Scientist: What is the target, and where does the binder sit?

Colleague: It is the bacterial UPF0235 protein EHM65_02660. A 90-residue minibinder lays its first helix across a hydrophobic patch and a strand edge, while its second reaches a neighbouring loop. All structures and binding changes here are computed, with nothing measured in a lab.

Scientist: The target sequence is: MHLRVKVVPKSSRSELAGIMADGTLKAKVQAPPERGKANAELCALLAKHLGIRPRDVVILSGETSPLKQVRISRQFR

The starting binder is: SEAEEDAFLLTKLFITARRNALERQIEKAKKDPSEKPFLKPVLEEAREAKERVLKKFRKDLKSKKAFEKYKKQLEDAYKEFVEMAKKAKQ

This is the structural model for those sequences.
């Protein structure tokens, strides 16, 4: 599954925060935008809501951009 | 199928995001009485998001039976959201 996500770093909460008019999922994270910190928190946030592991959430593009393409890989139990 | 699992997961993500957005508006209105919840725009945006997700279901789900199953799940979640928004107005 592929998602387009806009990340808002340095937020007071780590949460899914809405869906933009173009269908982009908006996500707030508390971590700063520095090297991978916000990205790691995004993966953990999505994994929490999906019931999967953070490593099953892969950022395909936009690692240094607020607009990211994310792949969700599901594992068989 | 993988497409059906994706439909279920997409429903969970969009519903959670919609609920959180509404909760933030309610909190804002409590802190500042002049910032009343804008129920009509919130419900309109939620309906449009639901319709976009349904369009993706039509594209991705190959059988009418699968489509109707996941459409029902999405509509039920949307109905729950609408009820939550109406209670927040009360």
């Amino acid at each position: 599954m592929h998602l387009r996500v806009k990340v808002v770093p340095k937020s007071s909460r780590s949460e899914l925060a809405g869906i933009m008019a173009d269908g982009t999922l908006k996500a707030k994270v508390q971590a700063p935008p520095e090297r991978g910190k916000a990205n790691a928190e995004l993966c953990a946030l999505l994994a929490k809501h999906l019931g999967i592991r953070p490593r099953d959430v892969v950022i395909l593009s936009g690692e240094t951009s607020p607009l990211k393409q994310v792949r969700i890989s599901r594992q068989f139990r | 199928s993988e497409a059906e699992e994706d439909a279920f997961l997409l429903t969970k993500l969009f519903i959670t995001a919609r609920r959180n957005a509404l909760e933030r508006q309610i909190e804002k209105a409590k802190k500042d009485p002049s910032e009343k919840p804008f129920l009509k725009p919130v419900l309109e945006e939620a309906r449009e998001a639901k319709e976009r997700v349904l369009k993706k279901f039509r594209k991705d789900l190959k059988s009418k039976k699968a489509f109707e199953k996941y459409k029902k799940q999405l509509e039920d979640a949307y109905k729950e959201f609408v009820e939550m928004a109406k209670k927040a107005k009360q």

The first step is D6M with L13D, in the binder's first helix. D6 touches target M1, and L13 rests against target L3 and L50. What does this do to binding?

Colleague: It is predicted to impair binding, and no reliable pose emerges. Burying a charge among leucines is probably costly, though the two mutations aren't separated.

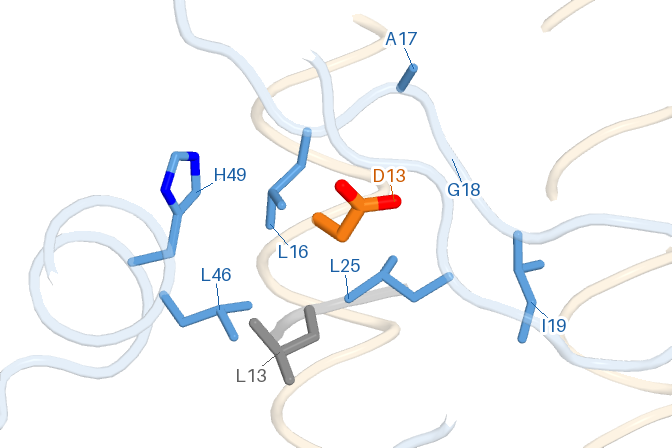
L13D near target L16, L46 and H49, with the old side chain gray, the new one orange and target residues blue. Dashes in these pictures mark polar contacts in a single prediction; the text counts only contacts that most of the models share.

Scientist: Binder K12 hydrogen-bonds to the backbone of target H49, and T16 touches target L16. Is K12L with T16S a better binder than the start?

Colleague: No, it is predicted to be poorer, with uncertain placement. Leucine cannot make that bond and serine lacks threonine's methyl group; either might matter.

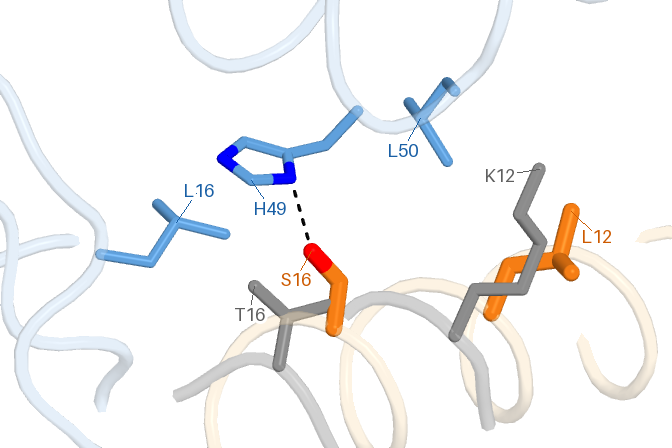
K12L and T16S beside target L16, H49 and L50.

Scientist: Binder D6 and L9 both touch target M1, and L9 also meets target L50. Should I worry about D6M with L9R?

Colleague: Yes, binding is predicted to worsen, leaving no trustworthy pose. Arginine may be a poor fit between those hydrophobic partners.

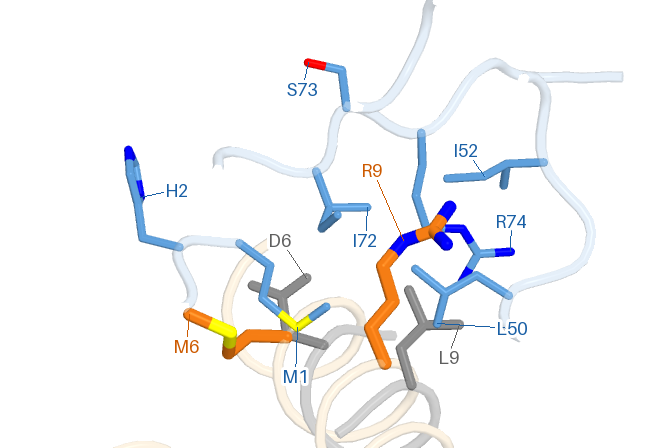
D6M and L9R overlaid on the earlier pose, near target M1, L50 and R74.

Scientist: Rank D6H, A17G and E27L together against the start. Binder D6 touches target M1, A17 touches target G18, and E27 forms a salt bridge with target R13.

Colleague: The start is predicted to bind more strongly. The variant has no dependable pose, so lost packing and lost charge pairing are only possible explanations.

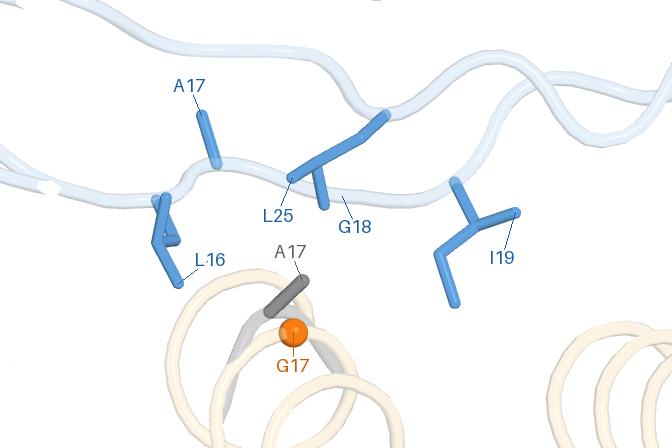
A17G overlaid on the earlier pose, near target L16, G18 and I19.

Scientist: Does K12I with L13A and R52E count as a gain of binding? Binder K12 and second-helix R52 bond to the target backbone at H49 and A21 respectively, and L13 meets target L3 and L50.

Colleague: No, it is a predicted loss, without a clear docking position. Shortening L13 may leave a hydrophobic gap, but both backbone-binding side chains go too.

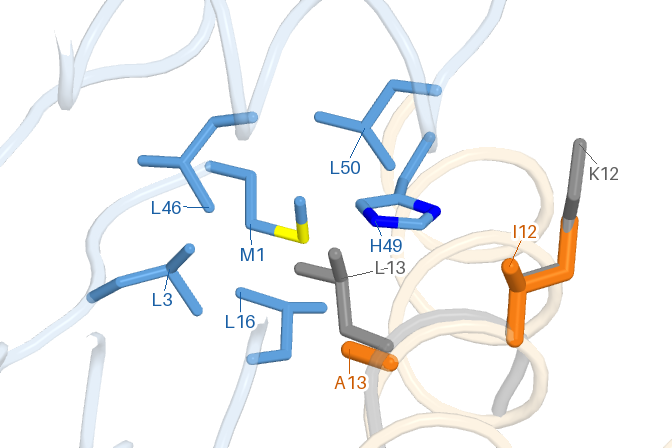
L13A and K12I overlaid on the earlier pose, near target L3, H49 and L50.

Scientist: Would L9E alone, replacing the leucine against target M1 and L50, loosen the binder's grip?

Colleague: Yes, its grip is expected to loosen, and its placement becomes uncertain. This single mutation suggests that the patch prefers a nonpolar partner, consistent with the L9R variant.

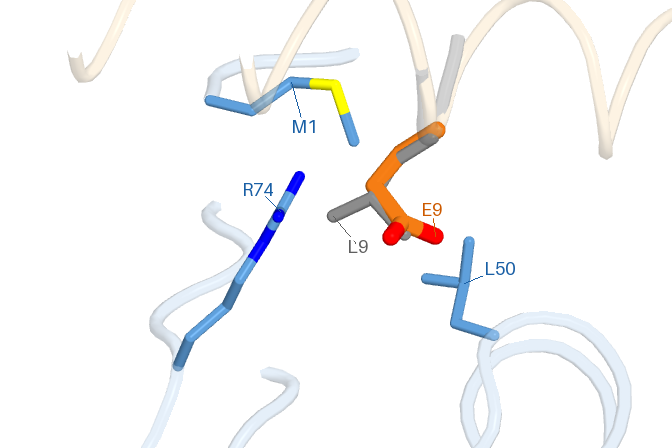
L9E beside target M1, L50 and R74.

Scientist: What do D6N, A17K and R24G do together? Binder D6 touches target M1, A17 touches target G18, and R24 lies against target R13 while pairing with target E15.

Colleague: They impair predicted binding, and no convincing complex forms. Lysine may crowd the strand, while glycine removes a salt bridge and could destabilize the helix.

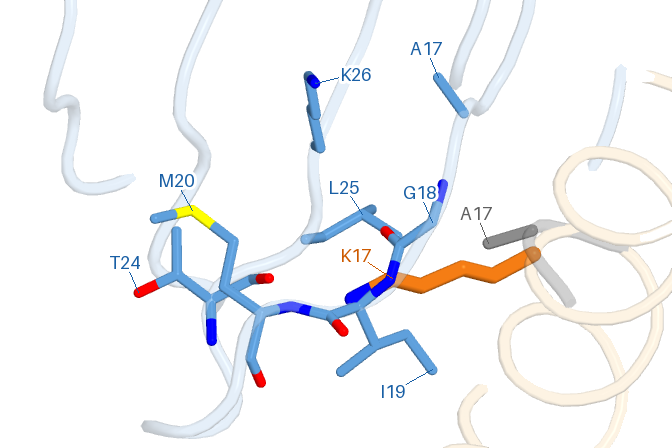
A17K overlaid on the earlier pose, near target G18, I19 and K26.

Scientist: Is L10S with L13A and A49L better than the start? Binder L10 meets target M1, L13 meets target L3 and L50, and second-helix A49 meets target I19.

Colleague: No, it is modelled as poorer, again without a reliable pose. Trimming two leucines plausibly costs hydrophobic contact, though no mutation is isolated.

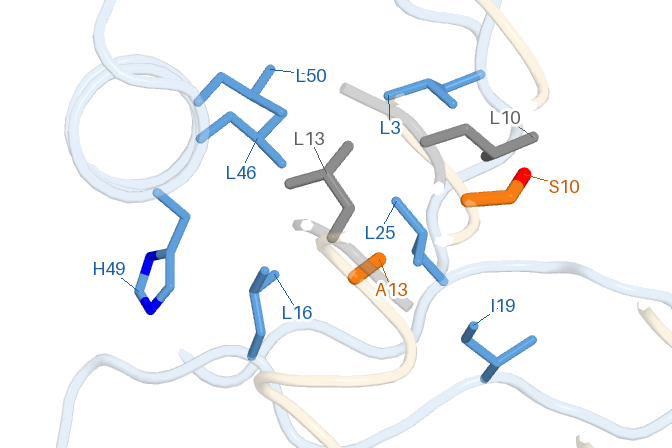
L13A and L10S near target L3, I19 and L50.

Scientist: Binder F14 rests on target I19, and R52 bonds to the backbone of target A21. Should I worry about F14A with R52Y?

Colleague: No, predicted binding improves greatly. A14 only grazes target I19, while Y52 lies against target D22 and G23. The ring may suit that turn, or removing phenylalanine may ease the fit. Both mutations carry forward in the best design so far.

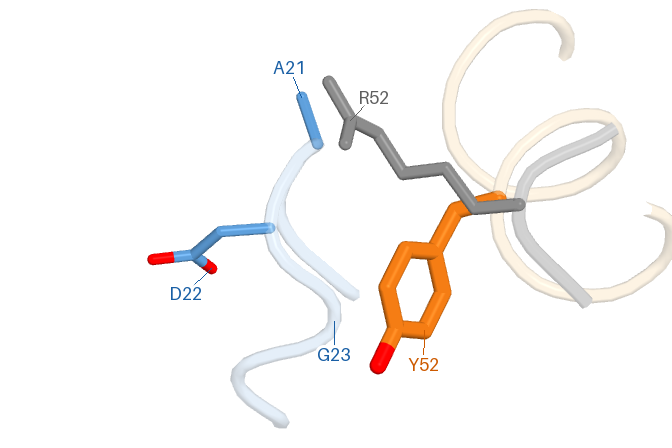
R52Y beside target A21, D22 and G23.

Scientist: Rank E5D with E27R against that design. Binder E5 touches target R74 and F76, and E27 pairs with target R13.

Colleague: The best design so far is predicted to bind far more strongly. D5 hardly reaches target F76, and R27 puts a positive charge beside target R13. Shorter reach and repulsion could both contribute.

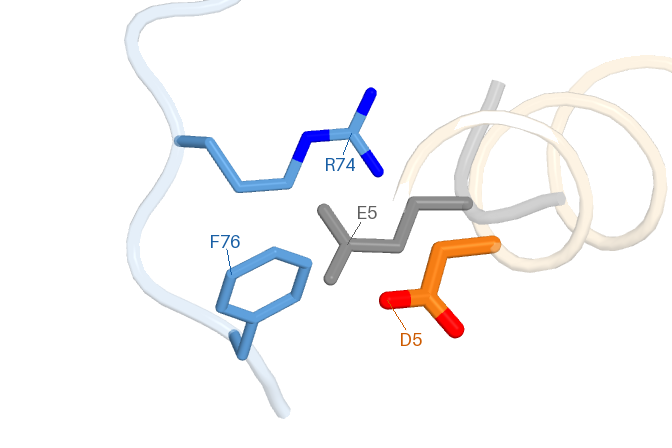
E5D beside target R74 and F76.

Scientist: Binder E48, in the second helix, just brushes target A21. Is E48K a gain of binding?

Colleague: No, it is about neutral in the prediction. K48 settles against target A21, apparently adding little, and this step isn't kept.

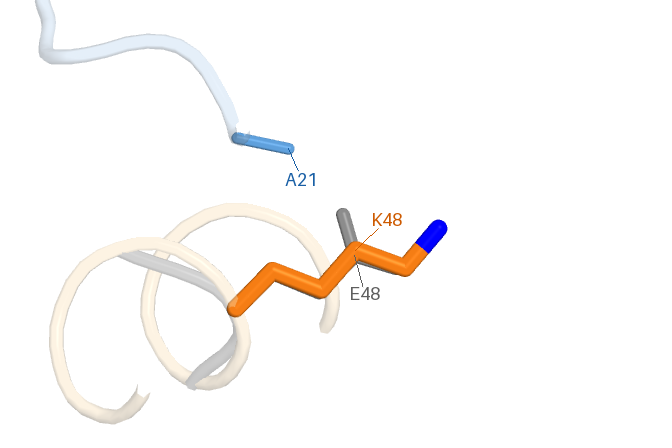
E48K beside target A21.

Scientist: Would F8R, R18M and E48K together loosen the grip? Binder F8 has no consistent contact, R18 touches target G18 and I19 and bonds to the latter's backbone, and E48 brushes target A21.

Colleague: No, the modelled grip tightens, and all three carry forward. R8 makes no lasting contact, M18 rests on target I19, K48 meets target A21, and binder E45 now reaches target M20. Methionine may suit the nonpolar isoleucine, but its contribution isn't isolated.

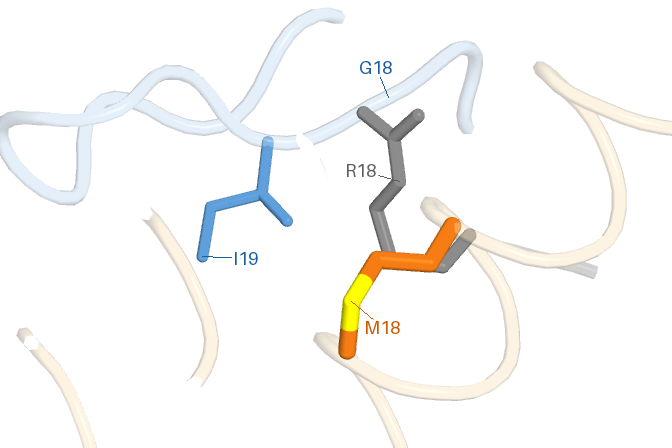
R18M beside target G18 and I19.

Scientist: Binder L9 now touches target M1, L50 and R74. What does L9M do?

Colleague: It enhances predicted binding and is kept. M9 has the same partners, while binder L13 gains target L46, T16 gains target H49, and E2 gains a backbone hydrogen bond with target R74. A flexible, still hydrophobic side chain may let the helix seat better.

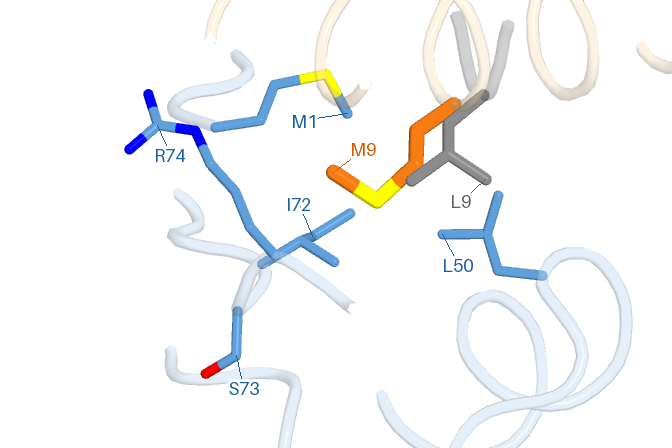
L9M among target M1, L50 and R74.

Scientist: Binder D6 touches target M1 and now forms a salt bridge with target R74. Is D6W better than the best design so far?

Colleague: No, it is predicted to be poorer. W6 keeps target M1 but loses R74, and binder E2's backbone bond goes too. Bulk seems no substitute for the charge pair.

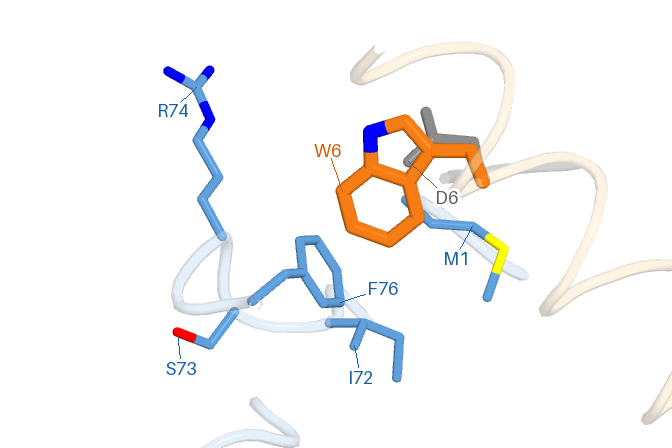
D6W near target M1, R74 and F76.

Scientist: Should I worry about E45Q, A49M and Y52G together? Binder E45 touches target M20 and pairs with target K26, A49 meets target I19, and Y52 covers target D22 and G23.

Colleague: Yes, binding is predicted to worsen. M49 still meets target I19, but Q45 and G52 disengage, probably weakening the second helix's hold.

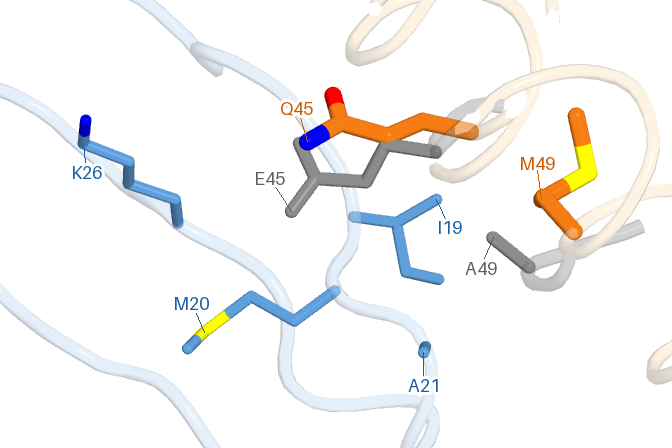
E45Q and A49M near target I19, M20 and K26.

Scientist: Binder E2 touches target R74 and F76, with a salt bridge and backbone bond to that arginine. How does E2Y rank against the best design so far?

Colleague: Their predicted binding looks equivalent, so E2 stays. Y2 lies against both residues, perhaps making up for the lost polar bonds with its ring.

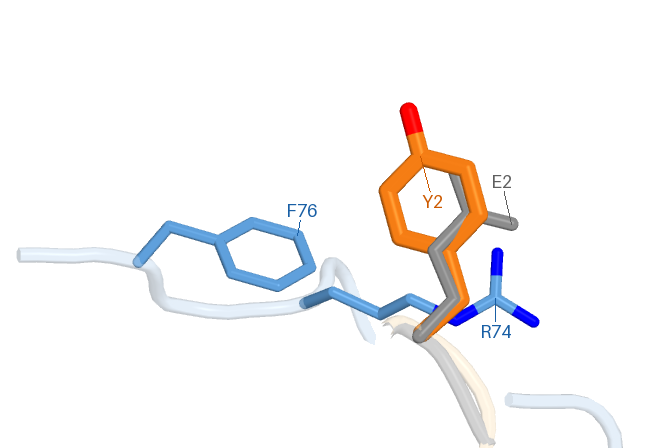
E2Y beside target R74 and F76.

Scientist: Binder A17 sits against target G18, their backbones hydrogen-bonded, and N20 bonds to the backbone of target L16. Is A17H with N20Y a gain?

Colleague: No, it is a large predicted loss. H17 touches target A17 and G18, bonding to the latter's backbone, and Y20 bonds to target E15. However, the original backbone bonds disappear, along with contacts to target L46, I19 and K26. The larger side chains may prop the helix away.

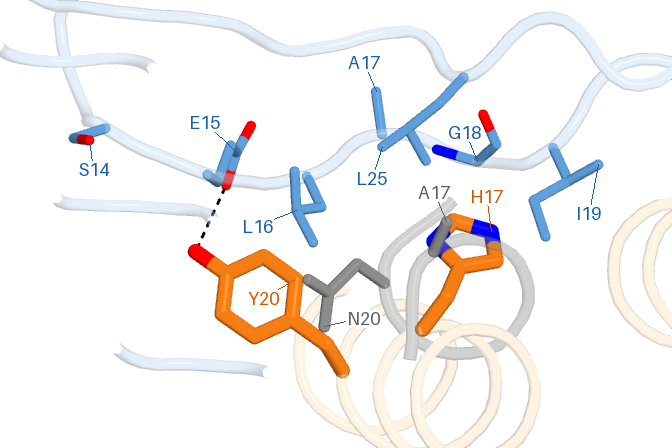
A17H and N20Y along target E15, L16, A17 and G18.

Scientist: Binder R24 pairs with target E15 and lies against the like-charged target R13. Would R24D loosen the grip?

Colleague: No, the computed grip stays about the same, and R24 remains. D24 pairs with target R13 but sits near the acidic target E15, and binder E27 loses its salt bridge. The changes plausibly cancel.

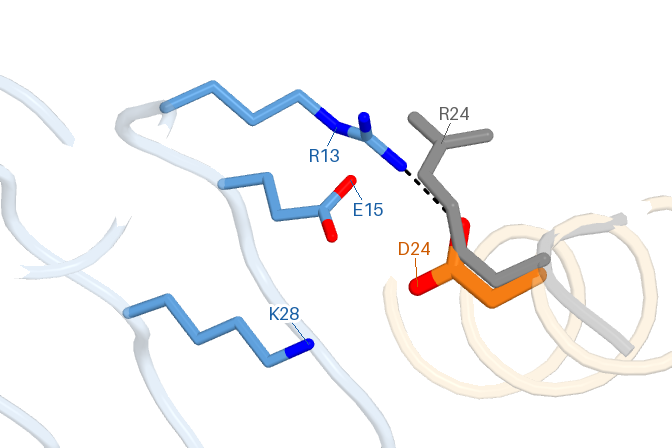
R24D near target R13, E15 and K28.

Scientist: What do E2L, T16S and E27T do? Binder E2 holds target R74 and F76, T16 touches target L16 and H49, and E27 pairs with target R13.

Colleague: They sharply impair predicted binding. L2 and T27 make no stable contact, S16 only skims its partners, and binder A17 loses its backbone bond. Losses along the whole helix probably add up.

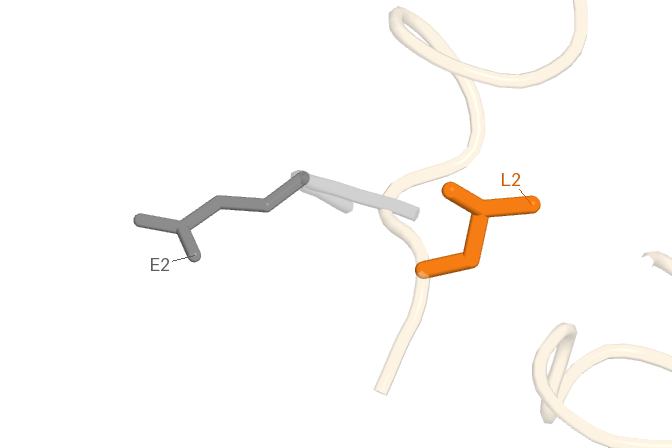
E2L, with the old binder overlaid on the new pose and no target residue close enough to draw.

Scientist: Which design is best overall?

Colleague: The one carrying F8R, L9M, F14A, R18M, E48K and R52Y. It is predicted to bind far better than the start, with a confidently modelled interface. Its sequence is: SEAEEDARMLTKLAITAMRNALERQIEKAKKDPSEKPFLKPVLEEARKAKEYVLKKFRKDLKSKKAFEKYKKQLEDAYKEFVEMAKKAKQ

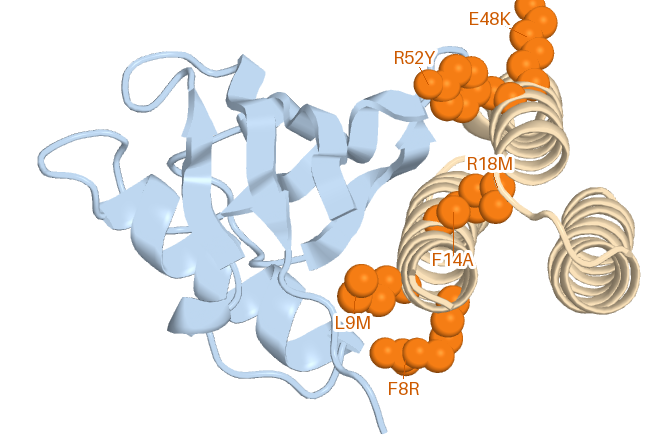
The final complex, with the target pale blue, the binder pale orange and side chains that differ from the start as orange spheres.

Scientist: What does this target want from a binder?

Colleague: The predictions favor hydrophobic binder residues at 9 and 13, methionine and leucine, against target M1, L46 and L50, with T16 alongside. Along the target strand, they favor binder A17 for a close approach, N20 for a backbone bond and M18 against target I19. The second helix offers Y52 to target D22 and G23, a tyrosine favored in company with a small residue at 14.

Around that core, binder acids at 6, 27 and 45 pair with target R74, R13 and K26, while positions 2 and 24 tolerate some change. The predictions argue against charge at 9 and tryptophan at 6. Less certainly, because those mutations come in groups, they also discourage shrinking or charging 13, trimming 16 or 52, enlarging 17 and 20, and removing the acid at 27.